# A nanobody against a Streptomyces helix-turn-helix regulator

The surface covered by this nanobody joined a loop and its adjoining strand, one face of a helix, and part of an arginine-rich tail. It belonged to a helix-turn-helix transcriptional regulator from Streptomyces.

Target sequence: MPRNPHAAIPAPPGCMWIADAADHLGLSIHTLYKWRQLDTGPASFAIGRKVAYRIDVLDAYLDSLQAPRRIDTAPTRRSRRTRRPAAA

Starting nanobody: QVQLQESGGGLVQPGGSLRLSCAASGFTIGVIYMSWVRQAPGEGREWVSQIYGNTGRTYYADSVKGRFTIARDNVKNTLYLLMDSLKSDDTAVYYCARELYPGRFDSWGQGTQVTVSS

The two are predicted to dock like this:
């Protein structure tokens, strides 16, 4: 059946919409919107006005909270930053 | 499937400029964190710069601020690093990398050598 474009449209395969991503992480949706403003947290992308997350990205993020990572083999901006990121 | 290929490195004198390119395939750079990371001989990898594809905002390590510019071309699916005022300390292999979130690198290119020497 054709979907109503103003009703719940399913996320693309392998993705979930931001509300479901928040539930997946155990966080409020406002936390995910804040992370998008700050350019941090799991990568997200827009499809029109909706925000989607790849499920594998969300799962990788959750895994990092439960196990130590070897940060000396893959340096990050966090390991090298001494101040807050500048706005673009 | 995911591939990153750097190019544009070379030998340059102090004060010189280079533009590095990173051609991406198998994904869209416009929706992910993309970074440049460098490794000098005998040293660990040092993060240099990041662009978040969704917002286009850019971030730089203190050691390169004001001298390097990260940019992208979403039509060509290509990431750039414009390097100005090069110093001998910038000598390194430069890698293009994809991050799932800040700090989580899942794909790397093979690197391109930049050598700054008189």
């Amino acid at each position: 059946m054709p979907r109503n474009p103003h009703a719940a449209i399913p996320a693309p395969p392998g993705c979930m919409w931001i509300a479901d991503a928040a539930d997946h992480l155990g966080l409020s949706i406002h936390t995910l919107y804040k992370w998008r403003q700050l350019d941090t947290g799991p990568a997200s992308f827009a499809i029109g006005r909706k925000v989607a997350y790849r499920i594998d990205v969300l799962d990788a993020y959750l895994d990092s909270l439960q196990a130590p990572r070897r940060i000396d083999t893959a340096p990050t901006r966090r390991s090298r930053r001494t101040r807050r990121p500048a706005a673009a | 499937q995911v591939q990153l290929q750097e190019s544009g490195g070379g030998l340059v004198q102090p004060g010189g400029s280079l533009r590095l390119s990173c051609a991406a395939s198998g994904f869209t750079i416009g929706v992910i964190y993309m970074s440049w990371v460098r490794q000098a001989p005998g040293e660990g990898r040092e993060w240099v710069s990041q662009i978040y594809g969704n917002t286009g905002r850019t971030y730089y390590a203190d050691s390169v601020k004001g001298r390097f510019t990260i940019a992208r071309d979403n039509v060509k699916n290509t990431l750039y690093l414009l390097m100005d005022s090069l110093k001998s300390d910038d000598t390194a292999v430069y890698y293009c990398a994809r991050e799932l979130y800040p700090g989580r690198f899942d794909s790397w290119g093979q690197g391109t050598q930049v050598t700054v020497s008189s």

Numbering ran sequentially along each chain, without an antibody scheme. At the start, binder Y33, Y52, T55, R57 and Y59 surrounded D39 in the target loop. L100 and Y101 of CDR3 lay against the helix, while binder W47 and Q50 met the tail.

All structures were computed, and every verdict on binding came from a prediction about the interface, not from a measurement. Each step mutated the parent, meaning the best design up to that point.

## Step 1. P102T

When introduced into the nanobody, P102T impaired predicted binding. The CDR3 proline had rested against target T40, and the variant could not be placed reliably on the target. Proline restricts the backbone, so it may have shaped the loop as well as supplying a contact. P102 was retained.

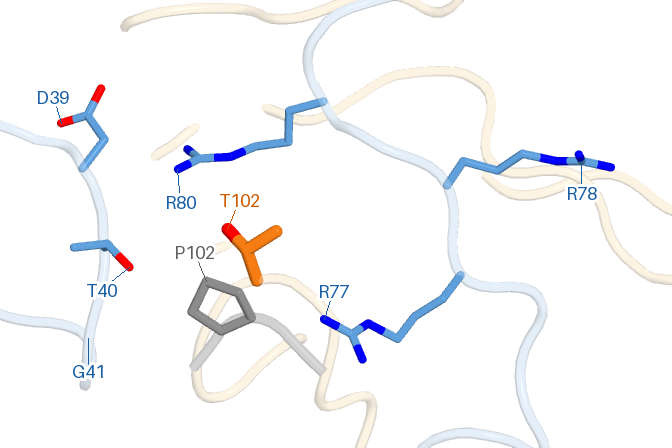
P102T is shown with target D39, T40, G41, R77, R78 and R80, with the old side chain gray, the new one orange and target residues blue. The close-ups each come from a single predicted structure, whose polar contacts are dashed; only those that persist from model to model count as bonds in the text.

## Step 2. N54P

Next to the parent, the N54P variant was predicted to bind worse. N54 in CDR2 had only grazed target R36, S44, F45 and A46, yet the variant gave no dependable complex. Proline, which lacks a backbone NH, possibly distorted the turn. The parent stood.

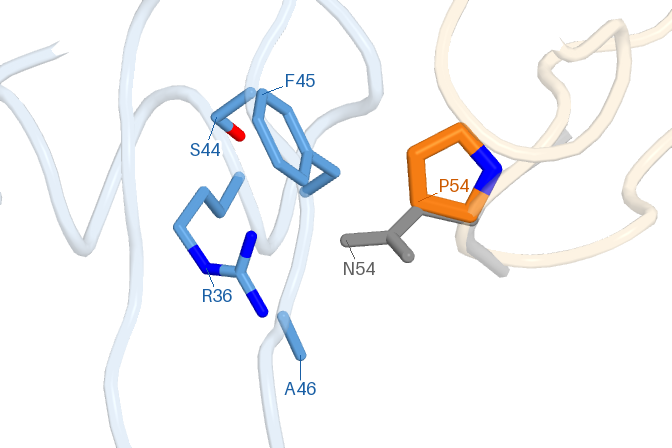
N54P is shown beside target R36, S44, F45 and A46.

## Step 3. Y33F

The computed comparison of Y33F with the parent was negative for binding. Y33 in CDR1 had lain against target D39, T40 and A43 and hydrogen-bonded to the backbone of T40 and G41. The variant's placement was uncertain, but phenylalanine lacks only the hydroxyl, which suggested that this group helped hold the target loop. Tyrosine stayed.

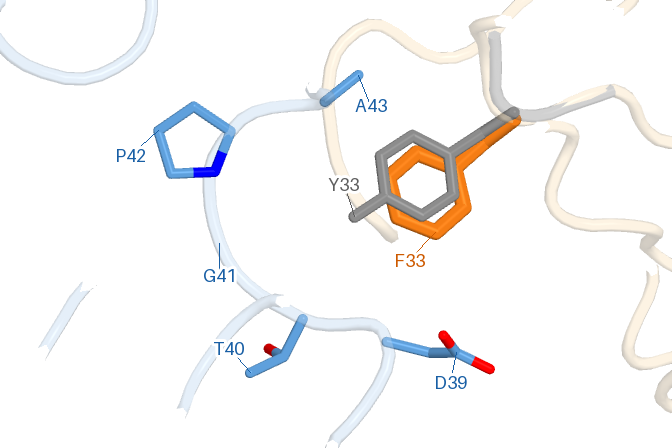
Y33F is shown against target residues D39 through A43.

## Step 4. Y52N

For Y52N, the result was a gain in predicted binding over the parent. The CDR2 tyrosine had touched target D39 and A43 and hydrogen-bonded to S44, whereas the smaller asparagine bonded to D39.

The nanobody shifted as well. Binder Y33 gave up its contacts with target T40 and G41 for a hydrogen bond to D39, and binder N54 settled against target F45 and bonded to the A46 backbone. The benefit may have come from this whole rearrangement, which brought further donors to the carboxylate. Y52N was carried forward.

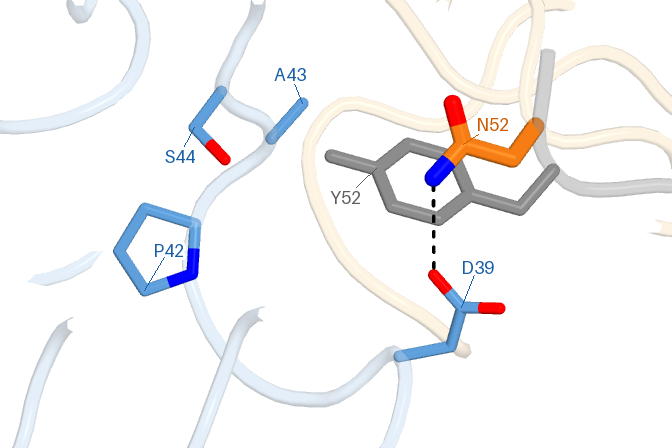
Y52N is shown with target D39, P42, A43 and S44.

## Step 5. Y33H

The Y33H complex was predicted to be far less tight than the parent's. Y33 had been hydrogen-bonding to target D39 while lying against D39 and A43, and histidine yielded no trustworthy arrangement. Together with Y33F, this suggested a need for both the reach and the hydroxyl of tyrosine, which was kept.

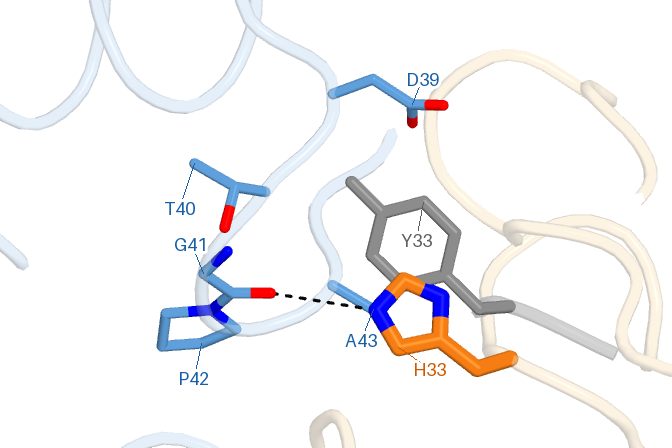
Y33H is shown against target residues D39 through A43.

## Step 6. F105N

Following F105N, the complex showed greatly impaired binding in the prediction. F105 in CDR3 had leaned on P75 in the target tail, and the variant had no well-defined position. Aromatic rings pair well with proline, and a small polar amide probably replaced neither that surface nor any support the ring gave CDR3. The mutation was dropped.

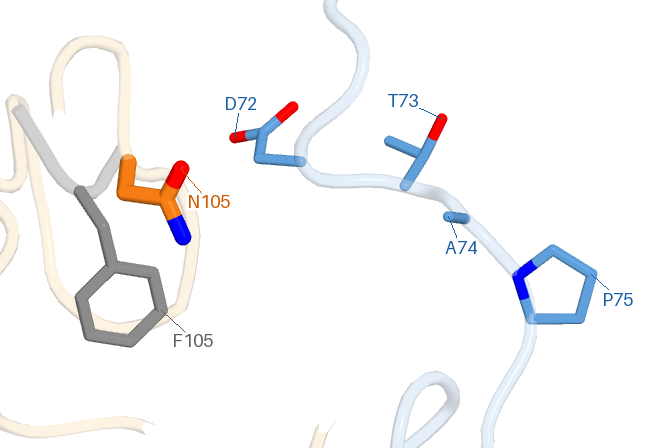
F105N is shown with target D72, T73, A74 and P75.

## Step 7. Y101V/G103V

Introduced together, Y101V/G103V severely impaired predicted binding. In CDR3, Y101 had contacted target G41 and Y61 and hydrogen-bonded to S64, while G103 had brushed target D72. No reliable complex emerged. Loss of the ring, a branched residue in place of flexible glycine, or both could have been responsible. Neither mutation was kept.

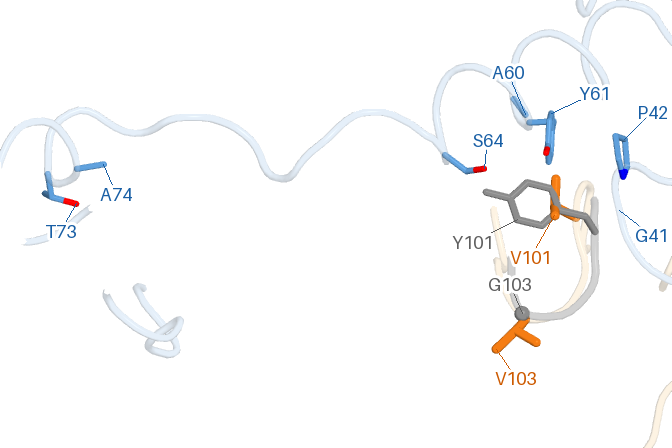
Y101V/G103V is shown with target G41, P42, A60, Y61, S64, T73 and A74.

## Step 8. N54G

Compared with the parent, the N54G variant was expected to bind worse. Since step 4, binder N54 had met target F45 and bonded to the A46 backbone. The glycine variant could not be positioned with confidence, perhaps because removing the side chain cost those contacts and loosened the turn. The parent was unchanged.

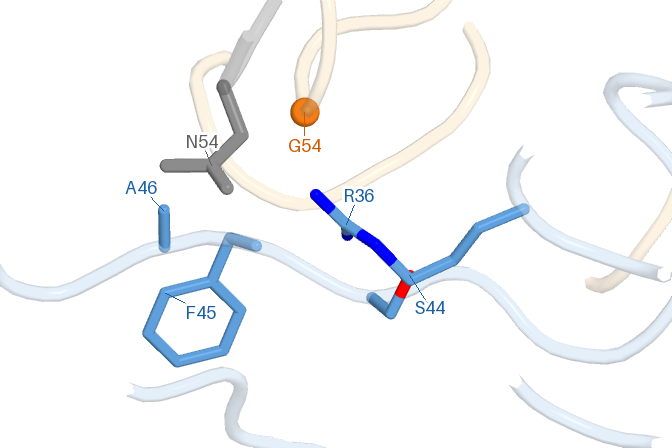
N54G is shown beside target R36, S44, F45 and A46.

## Step 9. Y101F

Computed against the parent, Y101F was positive for binding. The hydrogen bond to target S64 disappeared, but in a shifted complex the ring kept target G41 and Y61 and also lay against A60 and S64. This part of the helix apparently rewarded nonpolar contact more than a hydroxyl, which is costly to remove from water. Y101F entered the parent.

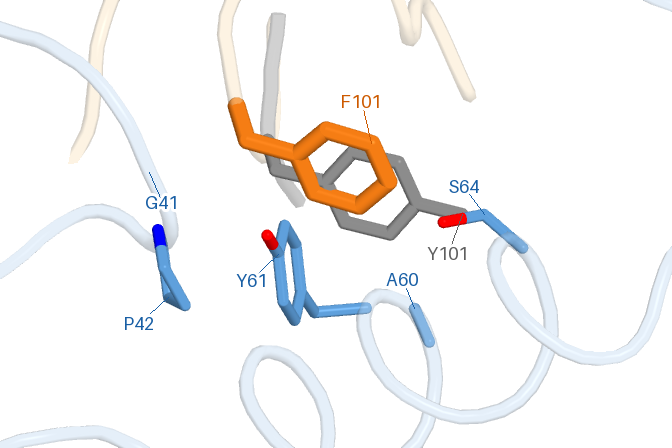
Y101F is shown with target G41, P42, A60, Y61 and S64.

## Step 10. N52E

For N52E, the predicted result was a large loss of binding relative to the parent. N52 had hydrogen-bonded to target D39, and the variant found no convincing fit. Glutamate would replace a donor with a negative charge beside that carboxylate, making repulsion a likely cause. N52 remained.

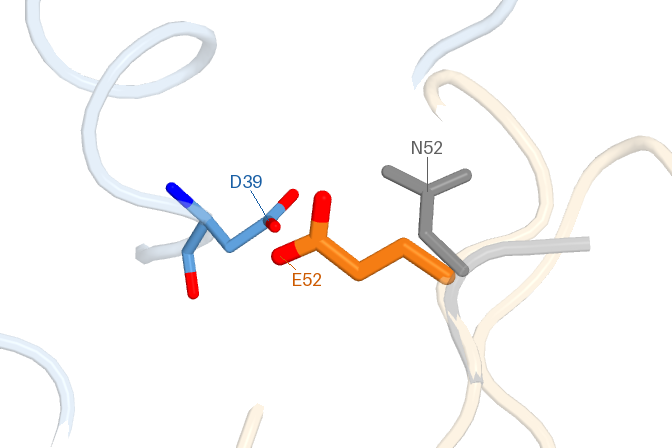
N52E is shown near target D39, with the variant laid onto the parent's pose.

## Step 11. I32L

The I32L complex was predicted to be about as tight as the parent's. Isoleucine at this CDR1 position had touched target A43, whereas leucine touched target R54. One modest contact seemed to substitute for another, and the parent kept I32.

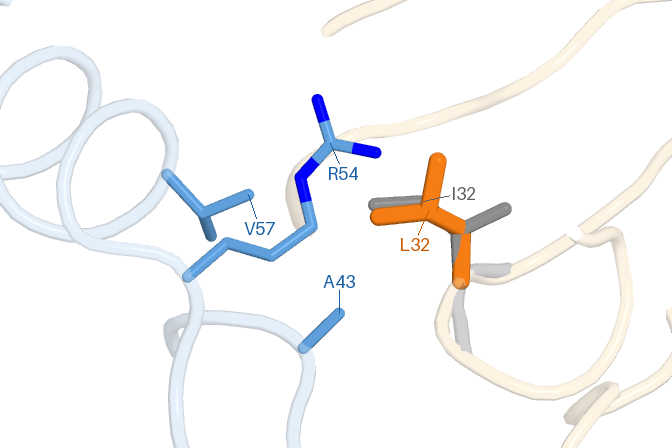
I32L is shown with target A43, R54 and V57.

## Step 12. N54S/R104Y

Following N54S/R104Y, the complex showed improved computed binding. Serine preserved the contact with target F45 and the hydrogen bond to the A46 backbone. In CDR3, R104 had sat near the similarly charged target R69, while the neutral tyrosine just skimmed target A60. Relief of repulsion was plausible, but the nanobody also moved and neither mutation was tested alone. Both were carried forward.

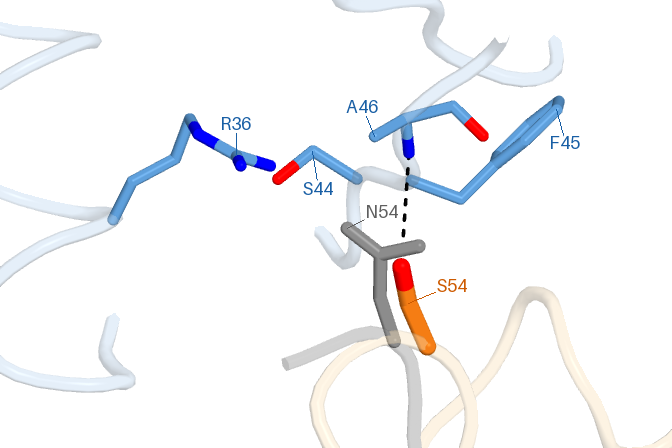
N54S is shown beside target R36, S44, F45 and A46.

## Step 13. F105H

Placed in this parent, F105H had essentially no effect on predicted binding. By then F105 had no persistent target contact, and histidine, in a shifted complex, only brushed target A74, P75 and T76. The contrast with asparagine hinted that a ring was useful here, although the parents differed. F105H was not adopted.

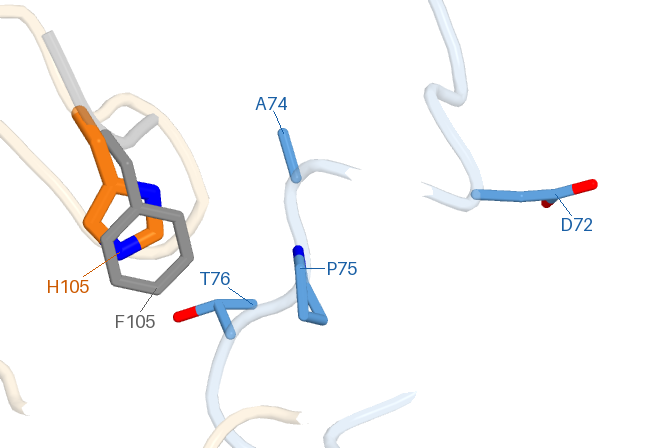
F105H is shown with target D72, A74, P75 and T76.

## Step 14. R57G/F105L

Beside the parent, the R57G/F105L variant was modelled as binding worse. R57 in CDR2 had formed a salt bridge with target D39, which glycine scarcely reached, while L105 gained contact with target A74.

As the nanobody shifted, its Y33 lost the hydrogen bond to target D39 and its F101 left target G41. Binder S54 switched its backbone partner from target A46 to S44. A weakened network around D39 was a reasonable explanation, though the leucine could not be excluded. Both mutations were set aside.

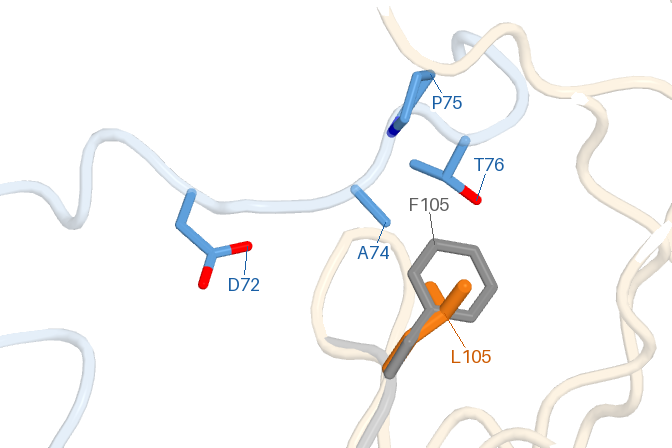
F105L is shown with target D72, A74, P75 and T76.

## Step 15. V31Y

The computed outcome of V31Y against the parent was negative for binding. Both side chains at this CDR1 position rested on target F45, and the nanobody shifted with the larger one. The contacts did not explain the loss. Valine stayed.

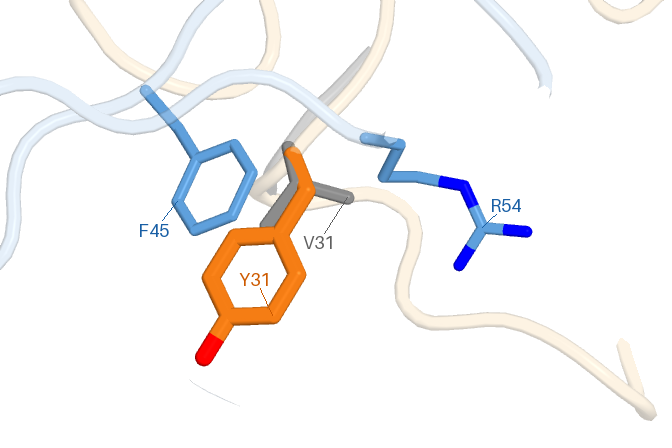
V31Y is shown with target F45 and R54.

## Step 16. L100F/F105Y

For L100F/F105Y, predicted binding showed a gain over the parent. F100 kept leucine's main-chain hydrogen bond to target A43 and its contact with V57, and extended across the helix to D56 and A60. Y105, where phenylalanine had lacked a steady partner, lay against target A74 and hydrogen-bonded to the P75 backbone. In the shifted complex, binder E99 also bonded to target T76.

Broader coverage of the helix and new polar links to the tail could each have contributed, so the credit belonged to the pair. Both were kept.

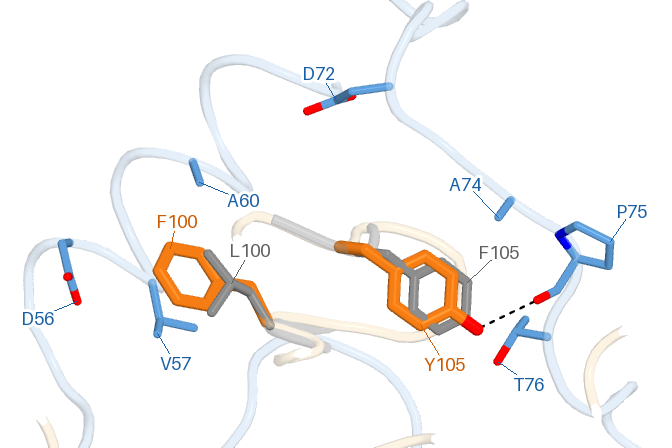
L100F/F105Y is shown with target D56, V57, A60, D72, A74, P75 and T76.

## What the predictions favored

The best design overall carried Y52N/N54S/L100F/Y101F/R104Y/F105Y. Its interface was modelled with confidence, and its predicted binding was far better than that of the start.

Final nanobody: QVQLQESGGGLVQPGGSLRLSCAASGFTIGVIYMSWVRQAPGEGREWVSQINGSTGRTYYADSVKGRFTIARDNVKNTLYLLMDSLKSDDTAVYYCAREFFPGYYDSWGQGTQVTVSS

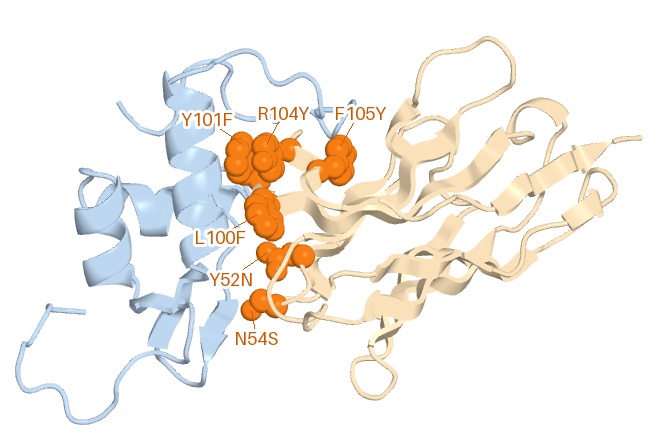
The whole final complex is shown with the target pale blue, the binder pale orange and the side chains that differ from the start as orange spheres.

Around target D39, the predictions favored hydrogen-bond donors and a positive charge, supplied by binder Y33, N52, Y59 and R57. At target F45 and A46 they favored compact side chains: valine at binder position 31 and a small polar residue at 54.

The target helix from D56 to S64 suited nonpolar rings at binder positions 100 and 101, with proline following at 102. The tail suited aromatic and hydrogen-bonding groups, including binder W47, Q50, E99 and Y105, along with Y104, which in the final complex bonded to target R70. The support for binder S54, F100, Y104 and Y105 came only from paired mutations.

The predictions argued against an acidic residue facing target D39, against phenylalanine or histidine at binder position 33, proline or glycine at 54, tyrosine at 31, threonine at 102 and asparagine at 105. Less certainly, they also argued against giving up the binder's salt bridge at 57 or its ring at 101.